# Edits to a 91-residue minibinder against the RidA family protein from Catenulispora

## The surface and the starting design

The surface that the binder covers is built mainly from two helical stretches of the target. One runs from Leu51 to Asp56 and the other from Thr89 to Ala100, and both are flanked by loop residues such as Pro49, Asp50, Ser101 and Ala102. The target is a RidA family protein from Catenulispora, possibly one domain of a longer chain.

Target sequence: MNDDNLTLLNPPGLHPTSGYAHVTIAPAGRTAHLAGLCPLDADEKVVSPDLFAQIDQLVANGLTILRAAGARPEDVVRSVIYVVSDQSTTLAAAWEHLMASALAPALRTASTLLGVAALGYGGQLVEVDLTAALAE

Starting binder sequence: GKTNYFAAQFEYKGERYILLLIADYEKNEKGEPIVESAQARVYKIMEDGGLVLVADMEYPLSNEDLAILLENHDKELLKKIGEEVLEEVEQ

This is the structural model for those sequences.
Amino acid sequence: MNDDNLTLLNPPGLHPTSGYAHVTIAPAGRTAHLAGLCPLDADEKVVSPDLFAQIDQLVANGLTILRAAGARPEDVVRSVIYVVSDQSTTLAAAWEHLMASALAPALRTASTLLGVAALGYGGQLVEVDLTAALAE
Amino acid sequence: GKTNYFAAQFEYKGERYILLLIADYEKNEKGEPIVESAQARVYKIMEDGGLVLVADMEYPLSNEDLAILLENHDKELLKKIGEEVLEEVEQ
């Protein structure tokens, strides 16, 4: 159950993916729903005006929260990535950065990447929503 | 001005890296991008997924290359930039 609890499907005839899967099927069981991961330090401040530095903090926060939930990045079944930008190149840059990070195994499953006009904290450029399937 | 971010993973001398490129620019009256400045950061991607900063420098990005990157996310161009940055650091 623990090592092989997700089914990833990439049906033939669809576009090749950039590291994610077209479909993720989780077994029956408990699910951890994380609050949106934000690039905040311990004082609730956005750590930098720099998107890439924000992603670094967001990744560290995500690993901490996943661990507290009893999950590993590879247990994530669904991710949604929000980036404050109207430029698909910036969205692609955020994706590439996340895919190089320690959170990359969370992105091998079903994923959505969106540009948005604003996020909840002033100066916030990125947010990631994760859902994980817990081993029982 | 405007700021755009570009990134691409690449291999160099058997190791994995990611280039992070930050460009500040303006558009002229014809909508063509004019580079104000660009910063290149290269991280080595460790086997455990950790990122180690190996270069962080101002990069002389041309207006032509910025236009290409804005239009089509040219990963081959980004890889070449990342390799150039690593070669510069090694000297």
């Amino acid at each position: 159950m623990n090592d092989d609890n997700l089914t990833l499907l990439n049906p033939p005839g669809l576009h090749p993916t950039s590291g994610y899967a077209h479909v993720t099927i989780a077994p029956a069981g408990r699910t951890a729903h994380l609050a949106g991961l934000c690039p905040l330090d311990a004082d609730e401040k956005v750590v930098s005006p720099d998107l890439f530095a924000q992603i670094d903090q967001l990744v560290a926060n995500g690993l901490t929260i996943l661990r507290a939930a009893g999950a590993r990045p590879e247990d994530v079944v669904r991710s949604v990535i929000y980036v404050v930008s109207d430029q698909s190149t910036t969205l692609a840059a955020a994706w590439e950065h996340l895919m190089a990070s320690a959170l990359a195994p969370a992105l091998r499953t079903a994923s959505t990447l969106l540009g948005v006009a604003a996020l909840g904290y002033g100066g916030q450029l990125v947010e990631v929503d994760l859902t994980a399937a817990l081993a029982e | 001005g405007k700021t755009n971010y570009f990134a691409a993973q690449f291999e160099y001398k058997g190791e994995r890296y990611i280039l992070l490129l930050i460009a500040d620019y303006e558009k002229n009256e014809k909508g063509e991008p004019i580079v104000e400045s660009a910063q290149a950061r290269v991280y080595k991607i460790m086997e455990d997924g950790g990122l180690v900063l190996v270069a962080d420098m101002e990069y002389p990005l041309s207006n032509e290359d910025l236009a290409i990157l804005l239009e089509n996310h040219d990963k081959e161009l980004l890889k070449k930039i990342g390799e150039e940055v690593l070669e510069e650091v090694e000297q």

The patch is mixed in character. Leu51, Phe52, Ala93 and Ala100 offer apolar contact, while Asp50, Asp56 and Glu96 carry negative charge. The binder, a minibinder, meets it mostly with a four-stranded sheet. In the starting design, binder Tyr5, Ala7, Leu20 and Ile22 pack on target Phe52, and binder Ile18, Ile45 and Leu51 pack on target Ala100. Binder Arg41 forms a salt bridge with Asp50, and binder Lys75 forms one with Glu96.

Everything reported here, structures and outcomes alike, is computed by a structural model; it is plausible but has not been tested by experiment.

Each mutant is compared with the template, meaning the best design so far. An edit enters the template only if the mutant is predicted to improve on it.

## Q9R

Relative to the template, Q9R is predicted to favor complex formation with the target. Residue 9 lies on the binder's first strand. The Gln9 side chain hydrogen-bonds to the backbone of target Glu96 and Met99 and packs on Ala100. Arg9 instead forms a salt bridge with Glu96, packs on Met99 and Ala100, and makes a hydrogen bond to Glu96 through its own backbone. The likely reason is charge: a positive side chain suits acidic Glu96 better than a neutral one. Arg9 joins the template.

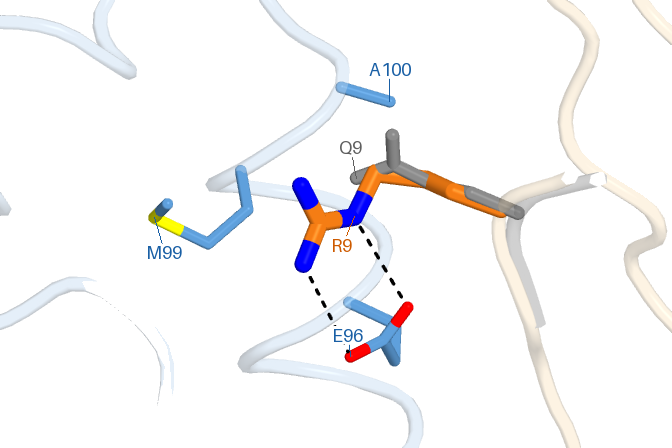
Close-up of Q9R, with the old side chain in gray, the new one in orange and target residues Glu96, Met99 and Ala100 in blue. Dashes in these pictures mark polar contacts in a single prediction; the description keeps to bonds found in a majority of the models.

## L70Q

As far as binding the target goes, L70Q is predicted to be detrimental. Residue 70 sits on the binder's first helix, at the margin of the interface, and both Leu70 and Gln70 make only slight contact with target Thr89. The visible change is elsewhere: binder Asn4 loses its hydrogen bonds to Thr89 and Thr90. That loss may contribute, but the contacts do not show how residue 70 would cause it. The template keeps Leu70.

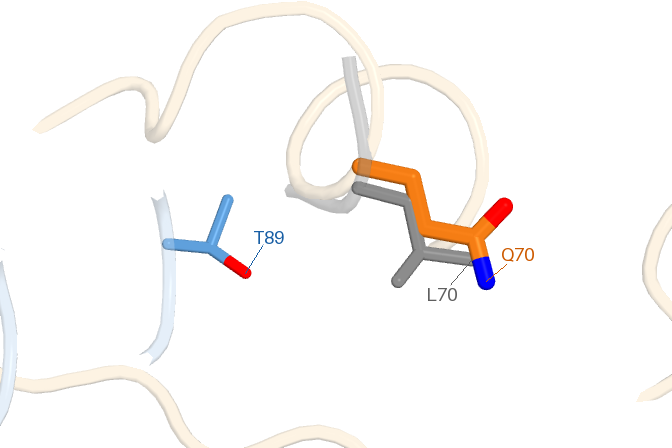
Close-up of L70Q beside target residue Thr89.

## L51A

The L51A mutant is predicted to engage the target far less strongly than the template does. Binder Leu51, on the fourth strand, packs on target Ala100. With Ala51 the model no longer settles on a dependable arrangement of the complex, so the new contacts cannot be read. Alanine is much smaller, and the probable cost is apolar contact with Ala100. Leu51 stays.

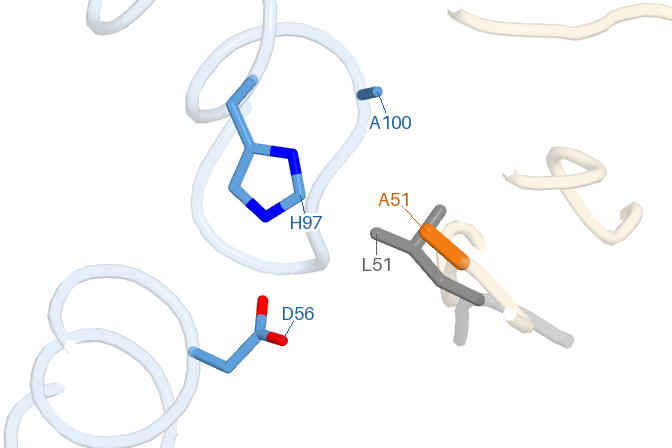
Close-up of L51A, with target residues Asp56, His97 and Ala100 drawn.

## L20F

Relative to the template, L20F is predicted to disfavor complex formation strongly. Binder Leu20, in the middle of the second strand, packs on target Phe52 and His97. The Phe20 complex is not modelled reliably enough to show what replaces those contacts. Phenylalanine is also apolar, so the difficulty is more likely its bulk or shape than its polarity. The template retains Leu20.

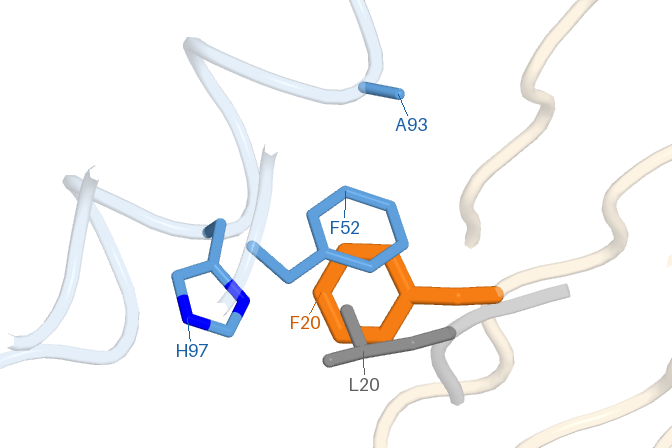
Close-up of L20F, with target residues Phe52, Ala93 and His97 drawn.

## L51Y

As far as binding the target goes, L51Y is predicted to be highly detrimental. This edit returns to the binder position that packs on target Ala100, now with a larger, aromatic side chain that carries a hydroxyl. Again no trustworthy placement emerges. Since Ala51 is smaller than leucine and Tyr51 larger, the two results together suggest that a mid-sized apolar side chain fits here. Leu51 remains in place.

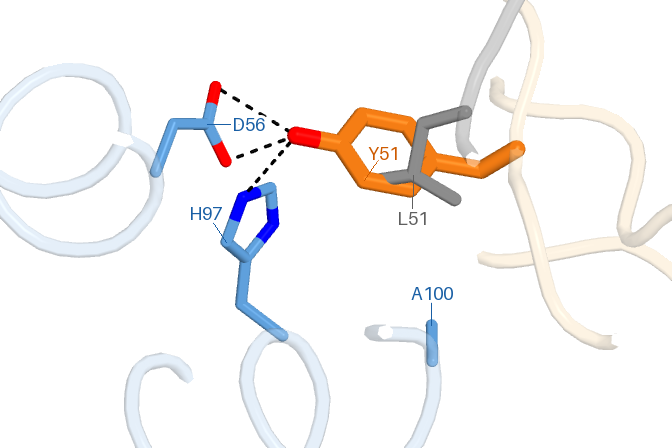
Close-up of L51Y, with target residues Asp56, His97 and Ala100 drawn.

## R41Y

The R41Y mutant is predicted to engage the target far less strongly than the template does. Binder Arg41, on the third strand, forms a salt bridge with target Asp50. Tyr41 has no positive charge with which to keep it, and the model finds no secure pose for the mutant. Loss of the charge pairing is the simplest inference. Arg41 is kept.

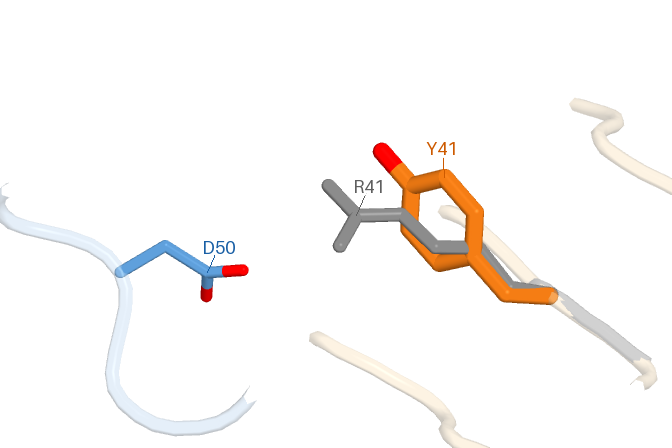
Close-up of R41Y, the mutant laid onto the earlier design's pose, with target residue Asp50 drawn.

## A7W

Relative to the template, A7W is predicted to disfavor complex formation strongly. Binder Ala7, on the first strand, packs on target Ala93, where two small side chains meet. Tryptophan is the largest natural side chain, and the model gives no reliable pose with it. Crowding against the helix that carries Ala93 is a reasonable explanation. The template keeps Ala7.

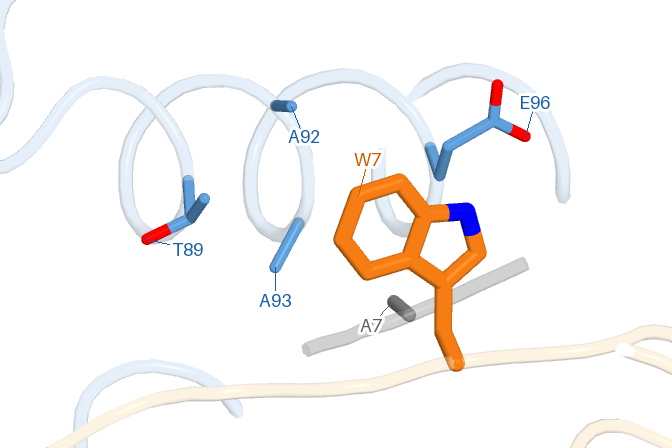
Close-up of A7W, with target residues Thr89, Ala92, Ala93 and Glu96 drawn.

## A7V

As far as binding the target goes, A7V is predicted to be highly detrimental. Valine is only modestly larger than the Ala7 that packs on target Ala93, yet this complex too lacks a pose that can be relied on. Taken with Trp7, the result suggests that there is little spare room at this position. Ala7 stays.

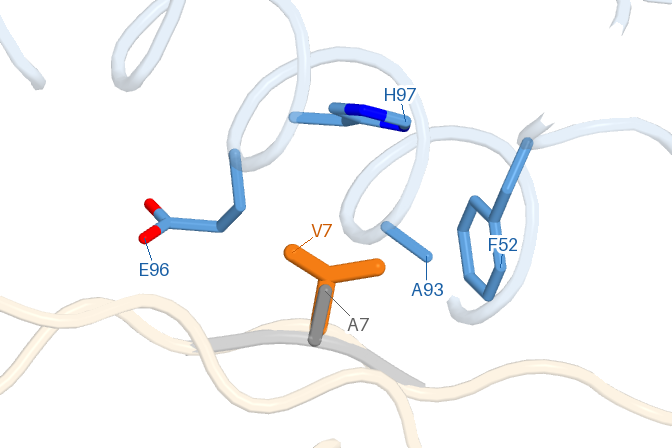
Close-up of A7V, the mutant laid onto the earlier design's pose, with target residues Phe52, Ala93, Glu96 and His97 drawn.

## R41N

The R41N mutant is predicted to engage the target far less strongly than the template does. Asparagine is polar but uncharged, so it cannot maintain the salt bridge between binder Arg41 and target Asp50. The modelled complex is once more too uncertain to read. As Tyr41 and Asn41 both lack the positive charge, both results fit the view that charge is what matters here. Arg41 remains.

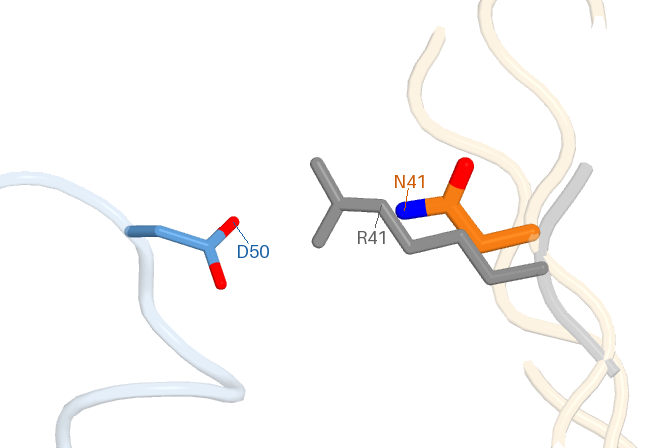
Close-up of R41N, with target residue Asp50 drawn.

## Y5F

Relative to the template, Y5F is predicted to disfavor complex formation strongly. Binder Tyr5, near the start of the first strand, packs on target Leu51 and Phe52. Phenylalanine keeps the aromatic ring and lacks only the hydroxyl, yet the model does not commit to a pose. The hydroxyl therefore seems important, although the template at this stage shows no steady hydrogen bond from it. Tyr5 is retained.

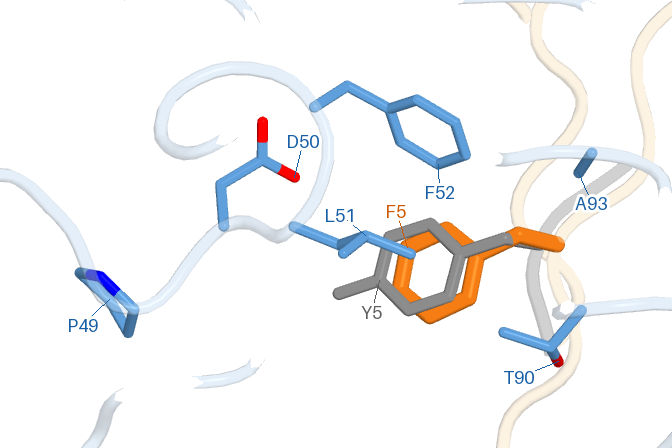
Close-up of Y5F, with target residues Pro49, Asp50, Leu51, Phe52, Thr90 and Ala93 drawn.

## L20I

As far as binding the target goes, L20I is predicted to be detrimental, though less severely than L20F. Isoleucine has the same size and apolar character as the Leu20 that packs on target Phe52 and His97, but it branches differently. No firm pose is available to show the new contacts. Side-chain shape, rather than polarity, is the likelier issue at this position. The template still carries Leu20.

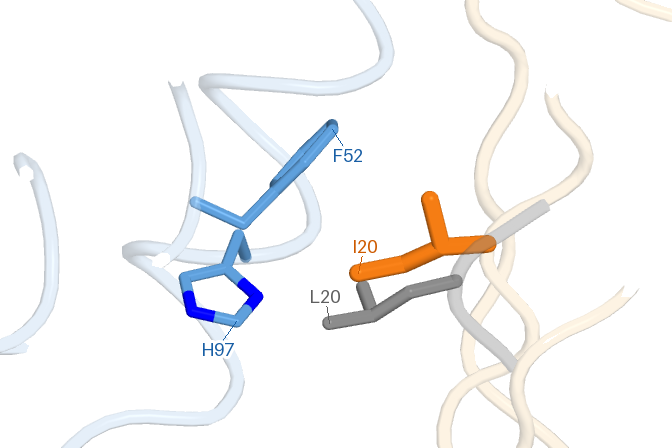
Close-up of L20I, with target residues Phe52 and His97 drawn.

## I22T

The I22T mutant is predicted to engage the target more strongly than the template does. Binder Ile22, at the far end of the second strand, packs on target Phe52. Thr22 touches Phe52 and Asp50 only lightly, while binder Ala7 now packs on Phe52 as well. A smaller, more polar side chain may be better suited to a site beside charged Asp50, but the contacts support this only weakly. Thr22 joins Arg9 in the template.

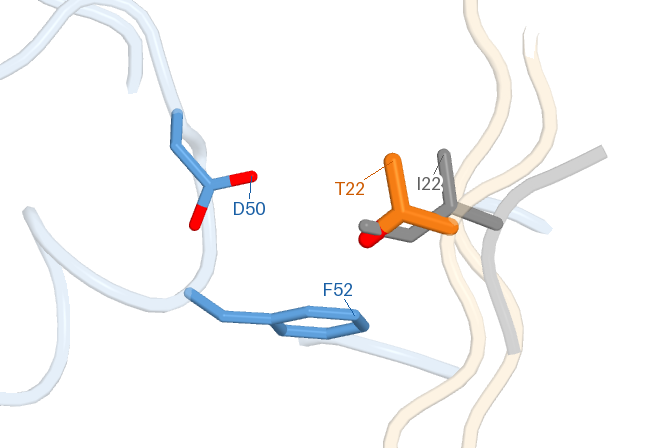
Close-up of I22T, with target residues Asp50 and Phe52 drawn.

## I45N

Relative to the template, I45N is predicted to disfavor complex formation with the target. Binder Ile45, on the third strand, packs on target Ala100. The Asn45 side chain instead hydrogen-bonds to the backbone of Ala100. The trade appears unfavorable, presumably because a polar side chain gives up apolar contact that one hydrogen bond does not repay. Ile45 stays in the template.

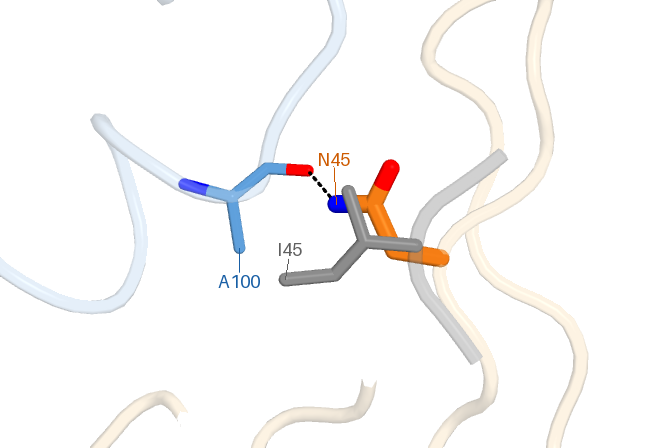
Close-up of I45N, with target residue Ala100 drawn.

## Y5I

As far as binding the target goes, Y5I is predicted to be highly detrimental. Isoleucine removes both the ring and the hydroxyl of binder Tyr5, which packs on target Leu51 and Phe52. The model offers no dependable pose. Apolar character alone evidently does not suffice, which agrees with the Phe5 result. Tyr5 is kept.

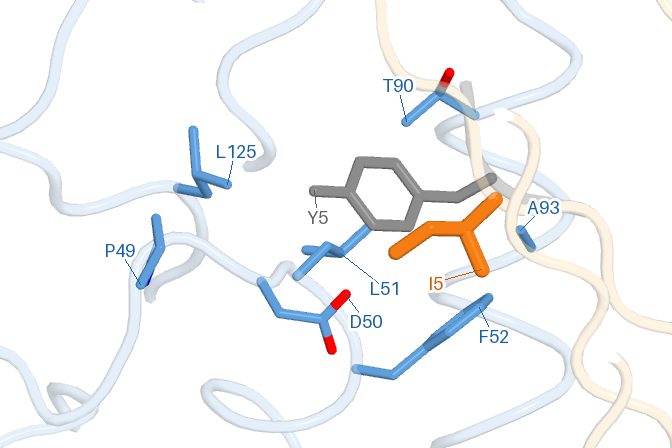
Close-up of Y5I, the mutant laid onto the earlier design's pose, with target residues Pro49, Asp50, Leu51, Phe52, Thr90, Ala93 and Leu125 drawn.

## I18Y

The I18Y mutant is predicted to engage the target far less strongly than the template does. Binder Ile18, on the second strand, packs on target Glu96, His97 and Ala100. Tyr18 keeps all three contacts and adds a hydrogen bond to His97, so the local picture alone would mislead. Around it, binder Tyr5 loses Leu51, Ala7 loses Phe52 and Leu20 loses His97, while Ala7 gains Glu96 and His73 gains Ser88 and Thr89. The larger side chain probably shifts the binder off its better packing. Ile18 remains.

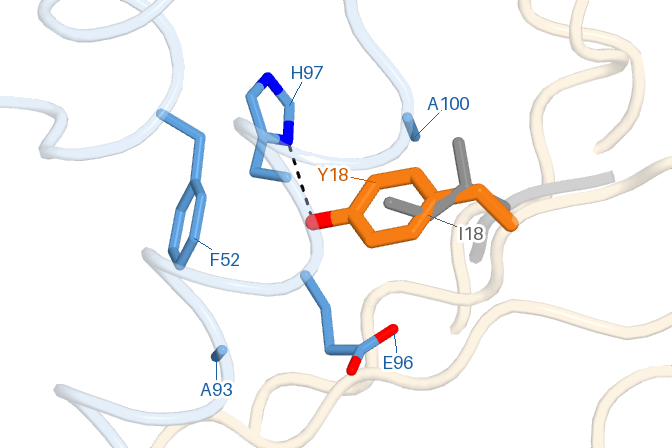
Close-up of I18Y, with target residues Phe52, Ala93, Glu96, His97 and Ala100 drawn.

## A7V in the Thr22 template

Relative to the template, A7V is again predicted to disfavor complex formation strongly. The edit is the one described earlier, but the template now contains Thr22, and binder Ala7 packs on target Phe52 as well as Ala93. Val7 still yields no reliable pose. The limit on size at this position thus seems to hold in both backgrounds. Ala7 stays.

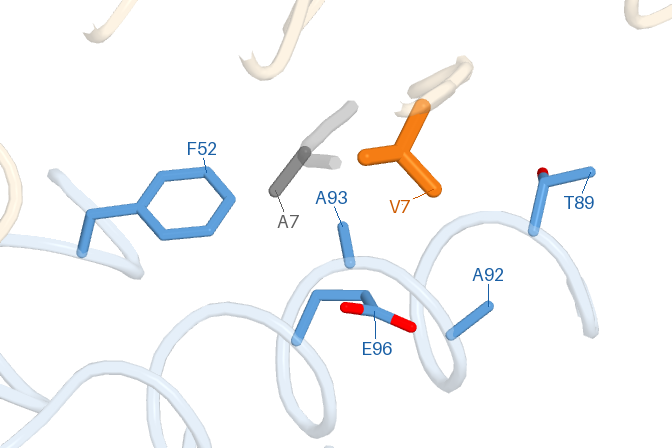
Close-up of A7V in the Thr22 template, with target residues Phe52, Thr89, Ala92, Ala93 and Glu96 drawn.

## L69Y

As far as binding the target goes, L69Y is predicted to be detrimental. Residue 69 lies on the binder's first helix, and Leu69 and Tyr69 alike make only marginal contact with target Thr89. The contacts do not explain the result. The template keeps Leu69.

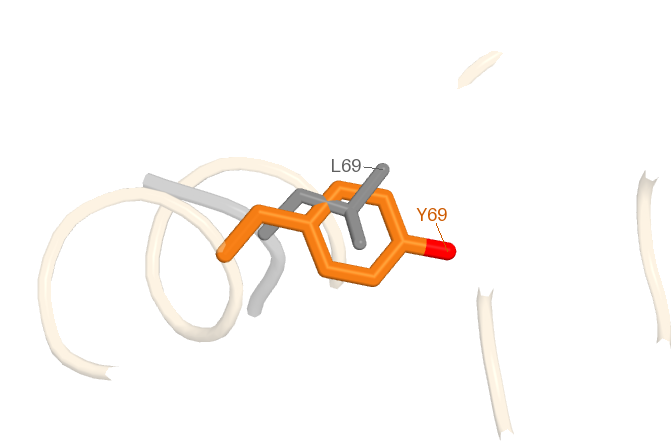
Close-up of L69Y, with no target residue close enough to be drawn.

## Y43K

The Y43K mutant is predicted to engage the target far more strongly than the template does. Binder Tyr43, on the third strand, has no steady contact with the target. Lys43 forms a salt bridge with target Asp56. The inference is direct: a positive charge now answers an acidic residue that the template left unpaired. Lys43 enters the template.

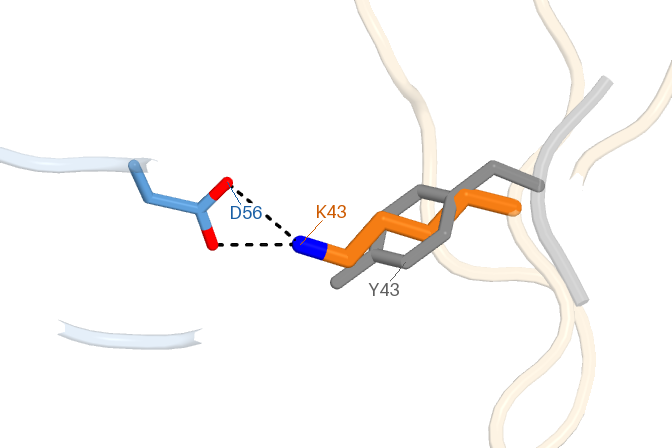
Close-up of Y43K, with target residue Asp56 drawn.

## K2E

Relative to the template, K2E is predicted to leave complex formation essentially unaffected. Residue 2 is at the beginning of the binder's first strand, and neither Lys2 nor Glu2 holds a steady contact with the target. Even a reversal of charge therefore seems to matter little here. The edit is not carried forward, and Lys2 stays.

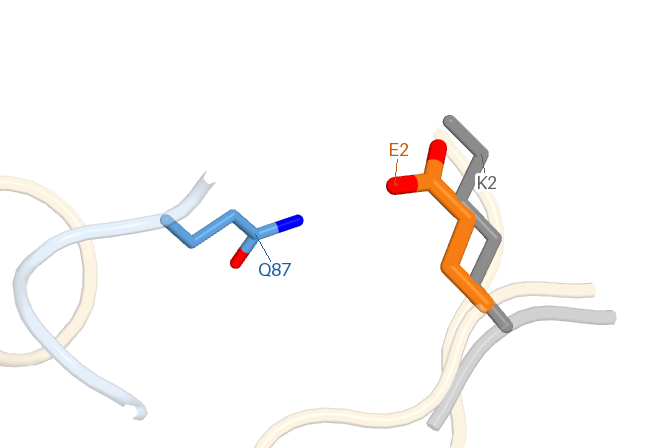
Close-up of K2E, with target residue Gln87 drawn.

## The final design

The best design overall is the template with Arg9, Thr22 and Lys43, and it is predicted to bind far better than the starting design.

Final binder sequence: GKTNYFAARFEYKGERYILLLTADYEKNEKGEPIVESAQARVKKIMEDGGLVLVADMEYPLSNEDLAILLENHDKELLKKIGEEVLEEVEQ

Its modelled interface is confident. Arg9 pairs with target Glu96, Arg41 with Asp50 and Lys43 with Asp56. The Tyr5 side chain now hydrogen-bonds to the backbone of target Leu51, which is consistent with the apparent need for its hydroxyl.

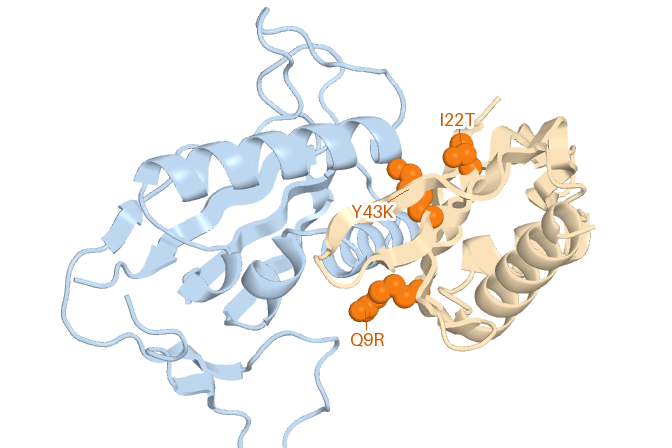
The whole final complex, with the target in pale blue, the binder in pale orange and the side chains that differ from the start shown as orange spheres.

## What this target wants from a binder

The predictions favor positive side chains opposite the target's acidic residues. Arginine at binder position 9 suits Glu96, arginine at 41 suits Asp50, and lysine at 43 suits Asp56. Uncharged replacements at position 41 are predicted to be very costly. Binder Lys75 also pairs with Glu96, but no edit tests it.

Between these charges, the predictions favor closely fitted apolar contact. Leucine is preferred at binder position 20, against Phe52 and His97, and at 51, against Ala100. Isoleucine is preferred at 18 and 45, where the tyrosine and asparagine tried do worse. Position 7 calls for alanine, since both larger side chains fail there. Position 5 calls for tyrosine, with ring and hydroxyl together.

Some lessons are less certain. Threonine is favored over isoleucine at position 22, though its contacts are slight. Leucine is favored over the polar or aromatic replacements tried at 69 and 70, for reasons the contacts leave unclear. Position 2 appears tolerant.

What the predictions advise against is added bulk at position 7, loss of positive charge at 41, and polar substitution at 45. They also caution against judging an edit by its own contacts alone: Tyr18 gains a hydrogen bond while the packing around it deteriorates.